# Side-chain changes in a minibinder against a YCII-related protein

The target is a bacterial YCII-related domain-containing protein, possibly one domain of a longer chain. Its site combines a helix face with nearby strands, loops and the chain's C-terminal end.

Target sequence: MKKHLSIFALLMVLFSPVFGQEKFDEALAKKYEADDYGMRKYVMAFLKRGPKVEQYSDEERAKIQEGHMAHIGKMAEDKTLVLAGPFFGKGDLRGIFIFDLETIEEAEKLTAEDPAIKAGVLQMELLEWYGSAAVMAIPEIHEKIQKIDY

Starting binder, 72 residues: MSKILSVAEMLATDDEGNDAFIAMQLKRLEKAGKAGDREEVDRVLDFLAKHGDISEETLARYREWADELLAA

Structure prediction before any mutation:
Amino acid sequence: MKKHLSIFALLMVLFSPVFGQEKFDEALAKKYEADDYGMRKYVMAFLKRGPKVEQYSDEERAKIQEGHMAHIGKMAEDKTLVLAGPFFGKGDLRGIFIFDLETIEEAEKLTAEDPAIKAGVLQMELLEWYGSAAVMAIPEIHEKIQKIDY
Amino acid sequence: MSKILSVAEMLATDDEGNDAFIAMQLKRLEKAGKAGDREEVDRVLDFLAKHGDISEETLARYREWADELLAA
């Protein structure tokens, strides 16, 4: 009787504590620089139709777009661009970026190099954004689930 | 056959405007066509038809281009 109770009790102890205690991951929270709410500061860009888009031929616009996609790829490779995506449809609001940058000024300097911004095909509204620190996990996970580079 | 357009050249035939989304779908379409993946070609064309906000004429051009890639 005592030997069977000892084995059973040991198995119960091994299962019980693990399930109830691993809600918060301190190492992961520190890795992503989460505050006590699990949040962090970013800069968000709203990409909008630019004022000069109609000055370009279809061929010129396609070249500008090619350069725009290359600049996105470089920012993602440099890990300053954490998230990117276009909206559906033909509205003036074209997409969003989320940057791991401290200031709007840093984001302005970075995006000024974008061929679409230079050409006036796109323009951006830049805003400081308070979001989940979990957004910092997106680049690593995205790399594992994409078959086609930008 | 020797005149199968690139993604950039296909995008240049499109006067309809949401370049980033369309460019990404054309890249998917090119990859699927070169791989002989008819099912993925059909999925991408359907996705473009539903979400691309493109004309039927433009969609027909993309379908023809995809068929050229599948045939090569």

All structures and outcomes here are computed predictions, not measurements. Each round changes the best binder so far, called the baseline, and is compared with it.

## Round 1: D14T/F47R

Binder loop residue D14 becomes threonine, and F47 in helix 3 becomes arginine. The starting binder cannot be placed reliably, so its contacts are unknown. Is predicted binding up, down or flat?

Result: Down. The placement stays uncertain, and neither change can be blamed alone.

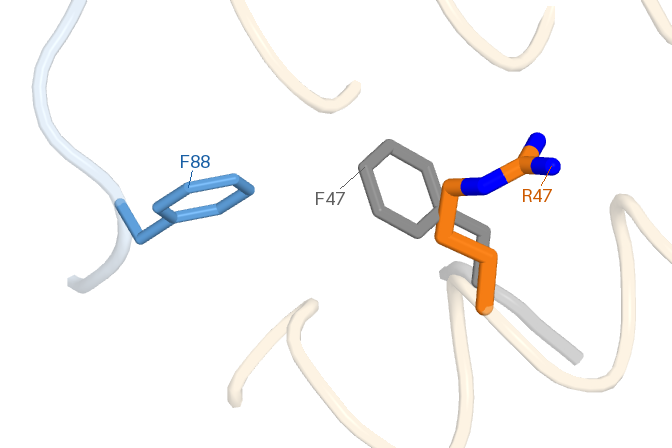
F47R near target F88, with the old side chain gray, the new one orange and target residues blue. In every panel, a dashed line is a polar contact in that particular model; some don't hold up in repeat predictions, and the text doesn't count them.

## Round 2: F21M

Flexible methionine replaces aromatic F21 in binder helix 2. How does modelled binding compare with the baseline?

Result: It is worse. The ring may matter, but there is no dependable pose to show why.

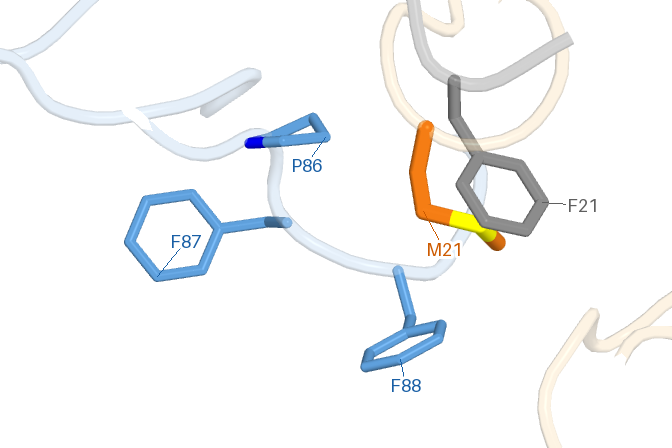
F21M near target P86, F87 and F88.

## Round 3: E16Q/G17Q

Two binder loop residues become glutamine, removing a charge and a flexible glycine. Is predicted binding stronger or weaker?

Result: Weaker. With docking still unsettled, contacts offer no explanation.

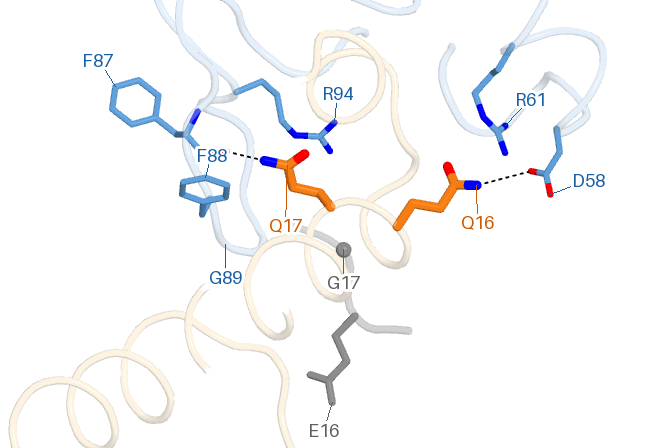
E16Q/G17Q near target R61, G89 and R94, with the old binder overlaid on the new pose.

## Round 4: N18Q

Binder loop residue N18 keeps its amide but grows by one carbon. What is the expected effect on binding?

Result: Essentially none. The pose remains uncertain, and the baseline keeps asparagine.

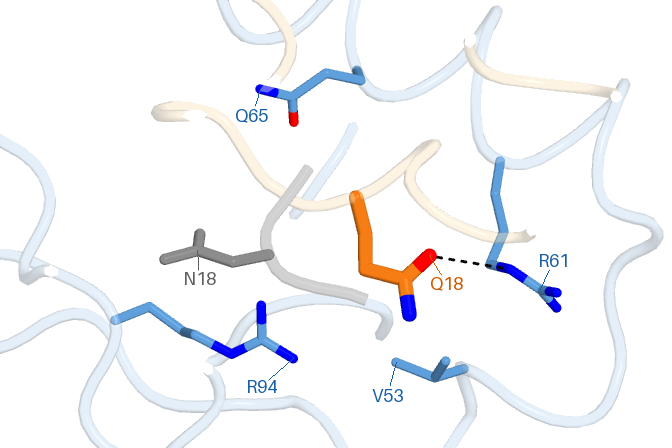
N18Q near target R61, Q65 and R94, with the old binder overlaid on the new pose.

## Round 5: N18Y

The same asparagine becomes a bulky tyrosine. Does this weaken predicted binding?

Result: Yes, it does. No trustworthy contacts emerge, and the starting design remains the baseline.

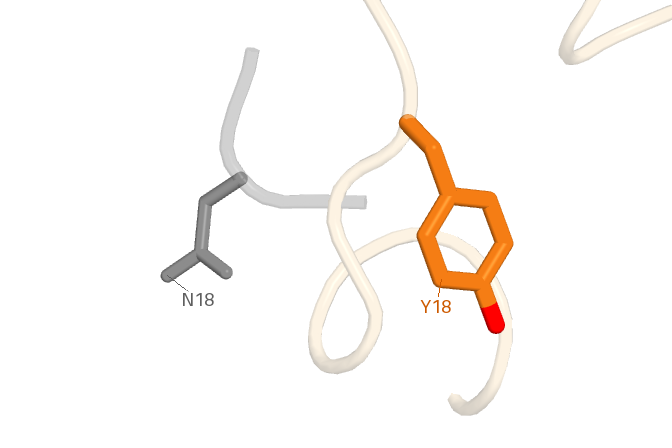
N18Y, with the old binder overlaid on the new pose and no target residue close enough to draw.

## Round 6: A23Y

Small A23 in binder helix 2 becomes tyrosine. What do you predict for complex formation?

Result: It is predicted to be strongly favoured. The binder now has a defined pose, with Y23 against target Q65, E66 and M69. The broad ring probably covers helix surface that alanine cannot reach. A23Y is carried forward.

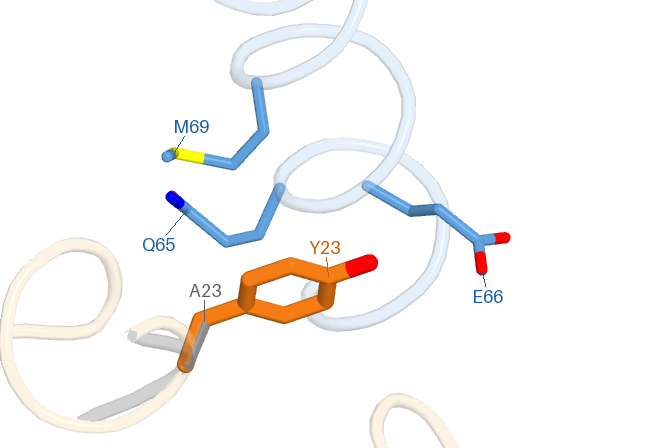
A23Y beside target Q65, E66 and M69.

## Round 7: A8T/D14N

A8 in binder helix 1 only grazes target A62 and E66, while D14 makes a backbone hydrogen bond to target R61. With threonine and asparagine in their places, is predicted binding up, down or flat?

Result: Up. T8 rests against target A62, K63 and E66, and N14 keeps the backbone bond, although binder D15 loses salt bridges to target R61 and K90. Fuller packing may help, but the changes are not tested separately. Both join the baseline.

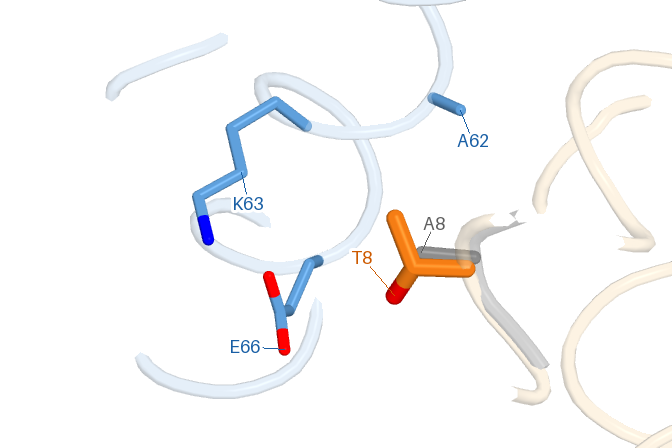
A8T beside target A62, K63 and E66.

## Round 8: L11I/K27L

L11 in binder helix 1 contacts target A62 and Q65, and K27 in helix 2 lies against target I148. They become isoleucine and leucine. How does modelled binding compare?

Result: It is far worse. I11 loses target Q65, L27 shifts to target Y150, and binder N14 loses its backbone bond. Isoleucine's branching near the backbone may fit poorly, though either change could be responsible.

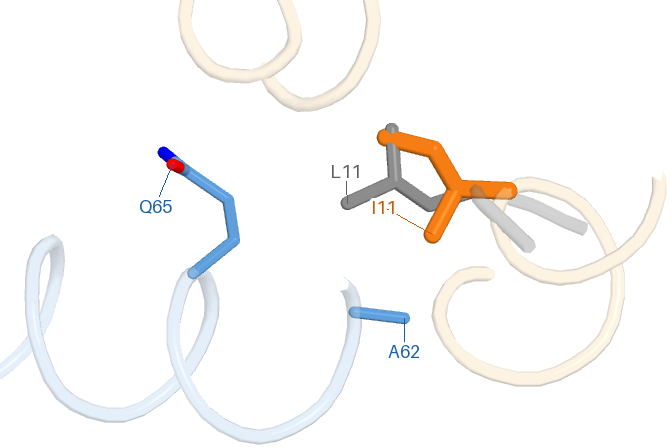
L11I beside target A62 and Q65.

## Round 9: H51L

H51 in binder helix 3, which leans on target F88, becomes leucine. Is predicted binding stronger or weaker?

Result: Weaker. Leucine still meets target F88, but binder D53 loses its hydrogen bond to the backbone of target K90. Histidine's compact, polar ring may position this region better.

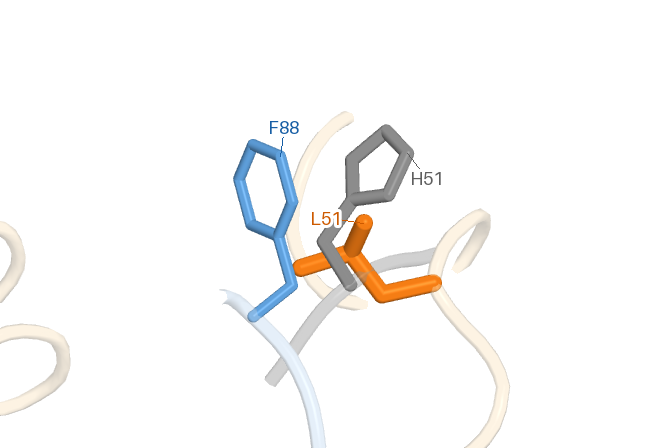
H51L beside target F88.

## Round 10: N18Y

In the current baseline, binder N18 hydrogen-bonds to the target backbone at F87, G89 and R94. What is tyrosine expected to do to binding now?

Result: Impair it. Y18 gives up those bonds and lies against target R61, I64, Q65, V121 and L122. The new packing apparently cannot replace a small amide's well-placed bonds.

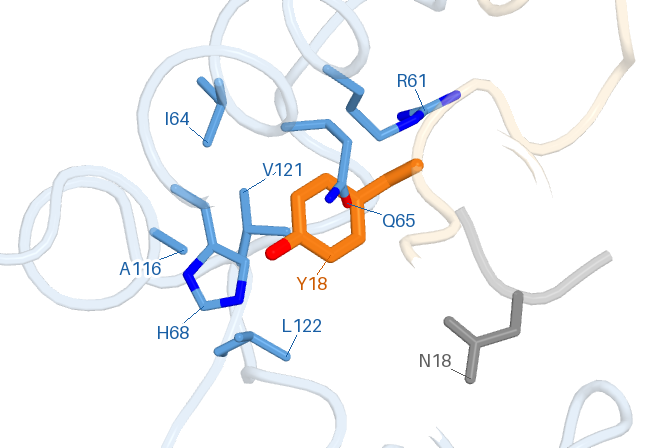
N18Y near target R61, I64, Q65, V121 and L122, with the old binder overlaid on the new pose.

## Round 11: L11N

Binder L11, seated against target A62 and Q65, becomes polar asparagine. Does this weaken predicted binding?

Result: Yes, greatly. N11 hardly reaches either residue, suggesting that this patch needs leucine's hydrophobic bulk and shape.

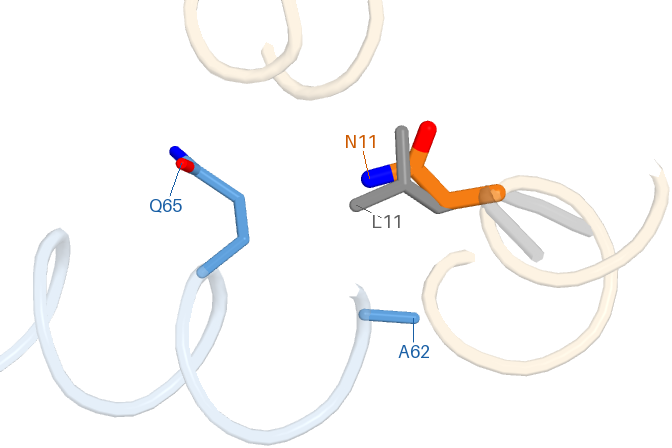
L11N beside target A62 and Q65.

## Round 12: N14L/H51Y

Binder N14 has a backbone bond to target R61, and H51 touches target F88. They become leucine and tyrosine. What do you predict for complex formation?

Result: It is predicted to be disfavoured. Both contacts survive, while binder A12 and E16 lose touch with target D58 and K90, respectively. The contacts do not clearly implicate either change.

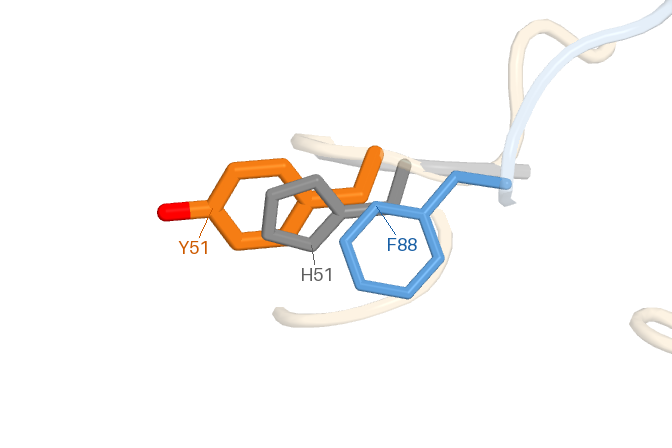
H51Y beside target F88.

## Round 13: M24F

M24 in binder helix 2 nestles among target M69, P86 and Y150. With phenylalanine there, is predicted binding up, down or flat?

Result: Down. F24 keeps those partners, but binder Y23 loses target E66 and binder K27 loses target I148. The rigid ring may displace neighbours where methionine can adapt.

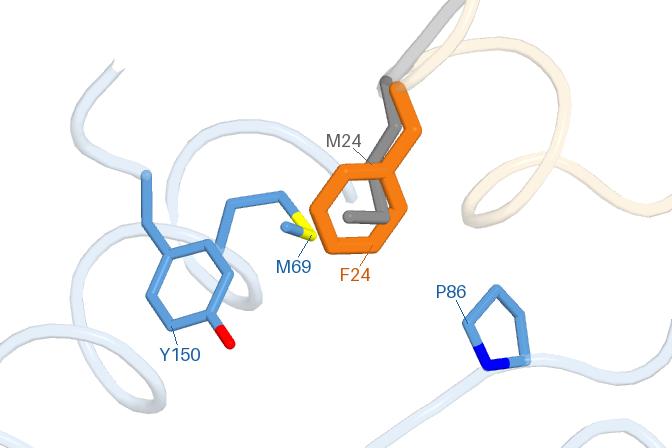
M24F among target M69, P86 and Y150.

## Round 14: A12Y/R28W

A12 in binder helix 1 touches target D58 and E59, and R28 in helix 2 touches target I148. Both become large aromatics. How does modelled binding compare?

Result: It is worse. Y12 adds target A62 and W28 retains target I148, but binder D53 loses its bond to target K90. The added bulk may shift the fit, with neither change isolated.

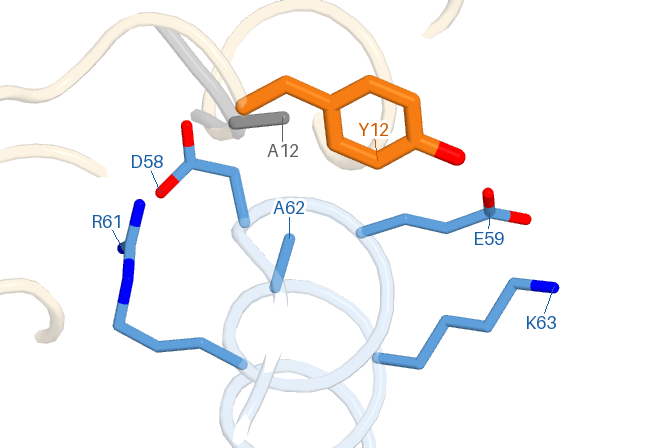
A12Y beside target D58, E59 and A62.

## Round 15: T8Y/G17E

Binder T8 sits against target A62, K63 and E66, while loop residue G17 just brushes target G89. They become tyrosine and glutamate. Is predicted binding stronger or weaker?

Result: Much weaker. Y8 retains only target E66. E17 forms salt bridges with target R49 and R94, but binder N18 loses its bonds to target F87 and R94. Poorer helix packing, a rearranged loop or both may outweigh the new charge pairs.

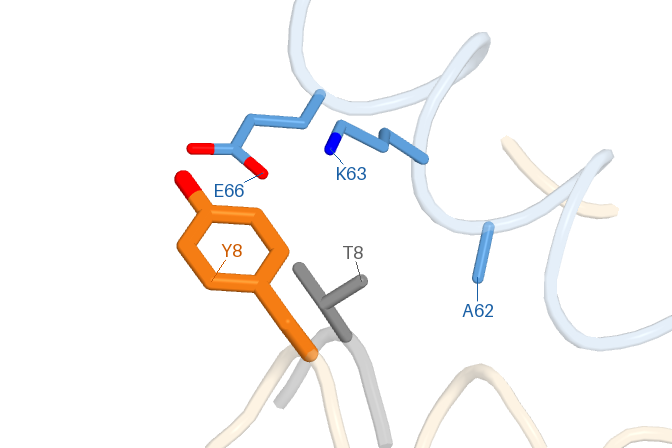
T8Y beside target A62, K63 and E66.

## Round 16: D15S

Binder loop residue D15, now without a consistent target contact, becomes serine. What is the expected effect on binding?

Result: It improves. S15 makes a backbone hydrogen bond to target K90, and binder L11 gains one to target R61, though some packing is lost elsewhere. A small, neutral side chain may let the loop settle better. D15S is carried forward.

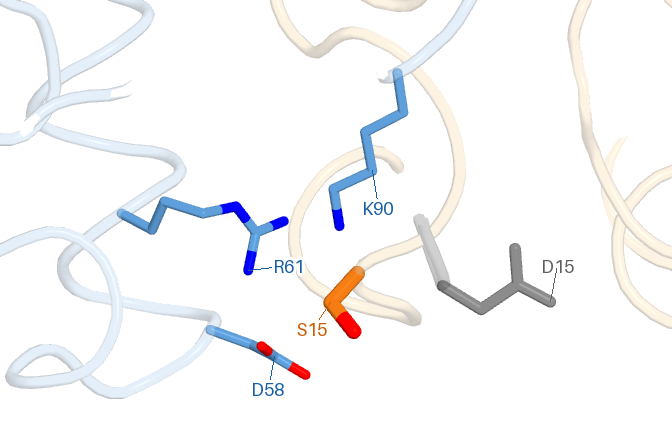
D15S near target D58, R61 and K90.

## Round 17: N14L/N18G

Binder N14 has its backbone bond to target R61, and N18 bonds to the backbone of target F87 and R94. Do leucine and glycine in their places weaken predicted binding?

Result: Yes, greatly. L14 has no lasting contact, G18 only skims target R61 and Q65, and binder L11 and S15 lose their backbone bonds. Together the changes seem to unravel the loop's bonding, despite new salt bridges from binder D19.

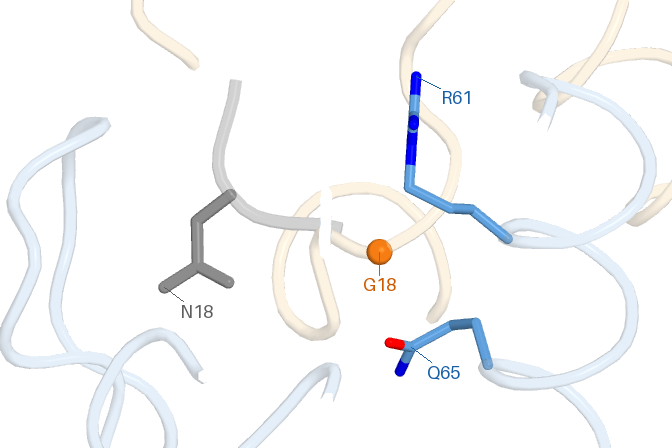
N18G near target R61 and Q65, with the old binder overlaid on the new pose.

## Round 18: K27Y/K31Y

Both lysines in binder helix 2 lie against target I148, and K27 also bonds to the backbone of target D149. With tyrosine at both, what do you predict for complex formation?

Result: It is predicted to be disfavoured. Y31 keeps its contact, but Y27 scarcely reaches target I148 and loses the bond. Flexible lysines may follow the target's tail better, though neither change is tested alone.

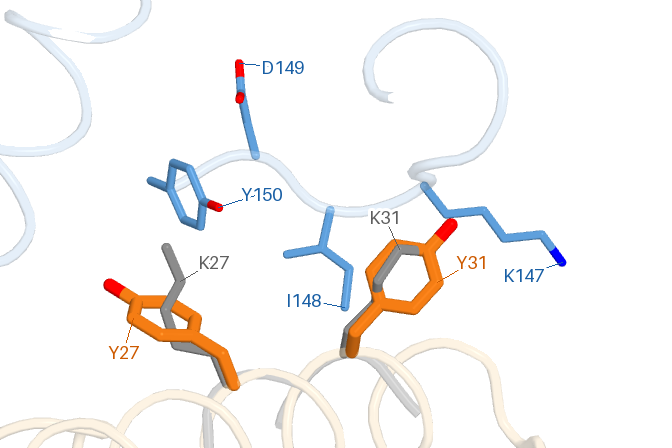
K27Y/K31Y beside target K147, I148, D149 and Y150.

## The final design: A8T/D14N/D15S/A23Y

The best design is the baseline from round 16, predicted to bind far better than the start and with a confidently modelled interface.

Final sequence: MSKILSVTEMLATNSEGNDAFIYMQLKRLEKAGKAGDREEVDRVLDFLAKHGDISEETLARYREWADELLAA

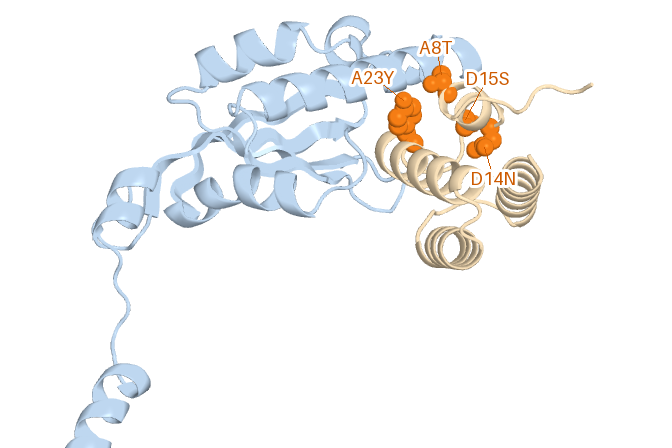
The final complex, with the target pale blue, the binder pale orange and side chains that differ from the start as orange spheres.

## What this target wants from a binder

Along the target helix from A62 to M69, the predictions favour well-matched binder side chains: compact T8, hydrophobic L11 and aromatic Y23. Flexible binder M24 fits among target M69, P86 and Y150, while the rings of binder F21, F47 and H51 gather around target F88. Long, charged binder K27, R28 and K31 lie against target I148.

In the binder loop, the predictions favour small, neutral, polar residues. N14 and S15 make backbone bonds to target R61 and K90, and the amide of binder N18 bonds to the target backbone at F87 and R94. Nearby, acidic binder D19 pairs with target R61.

The predictions argue against a short polar residue at binder position 11, a ring at 18 or 24, and leucine at 51. They also disfavour new packing or salt bridges that come at the expense of the loop's hydrogen bonds.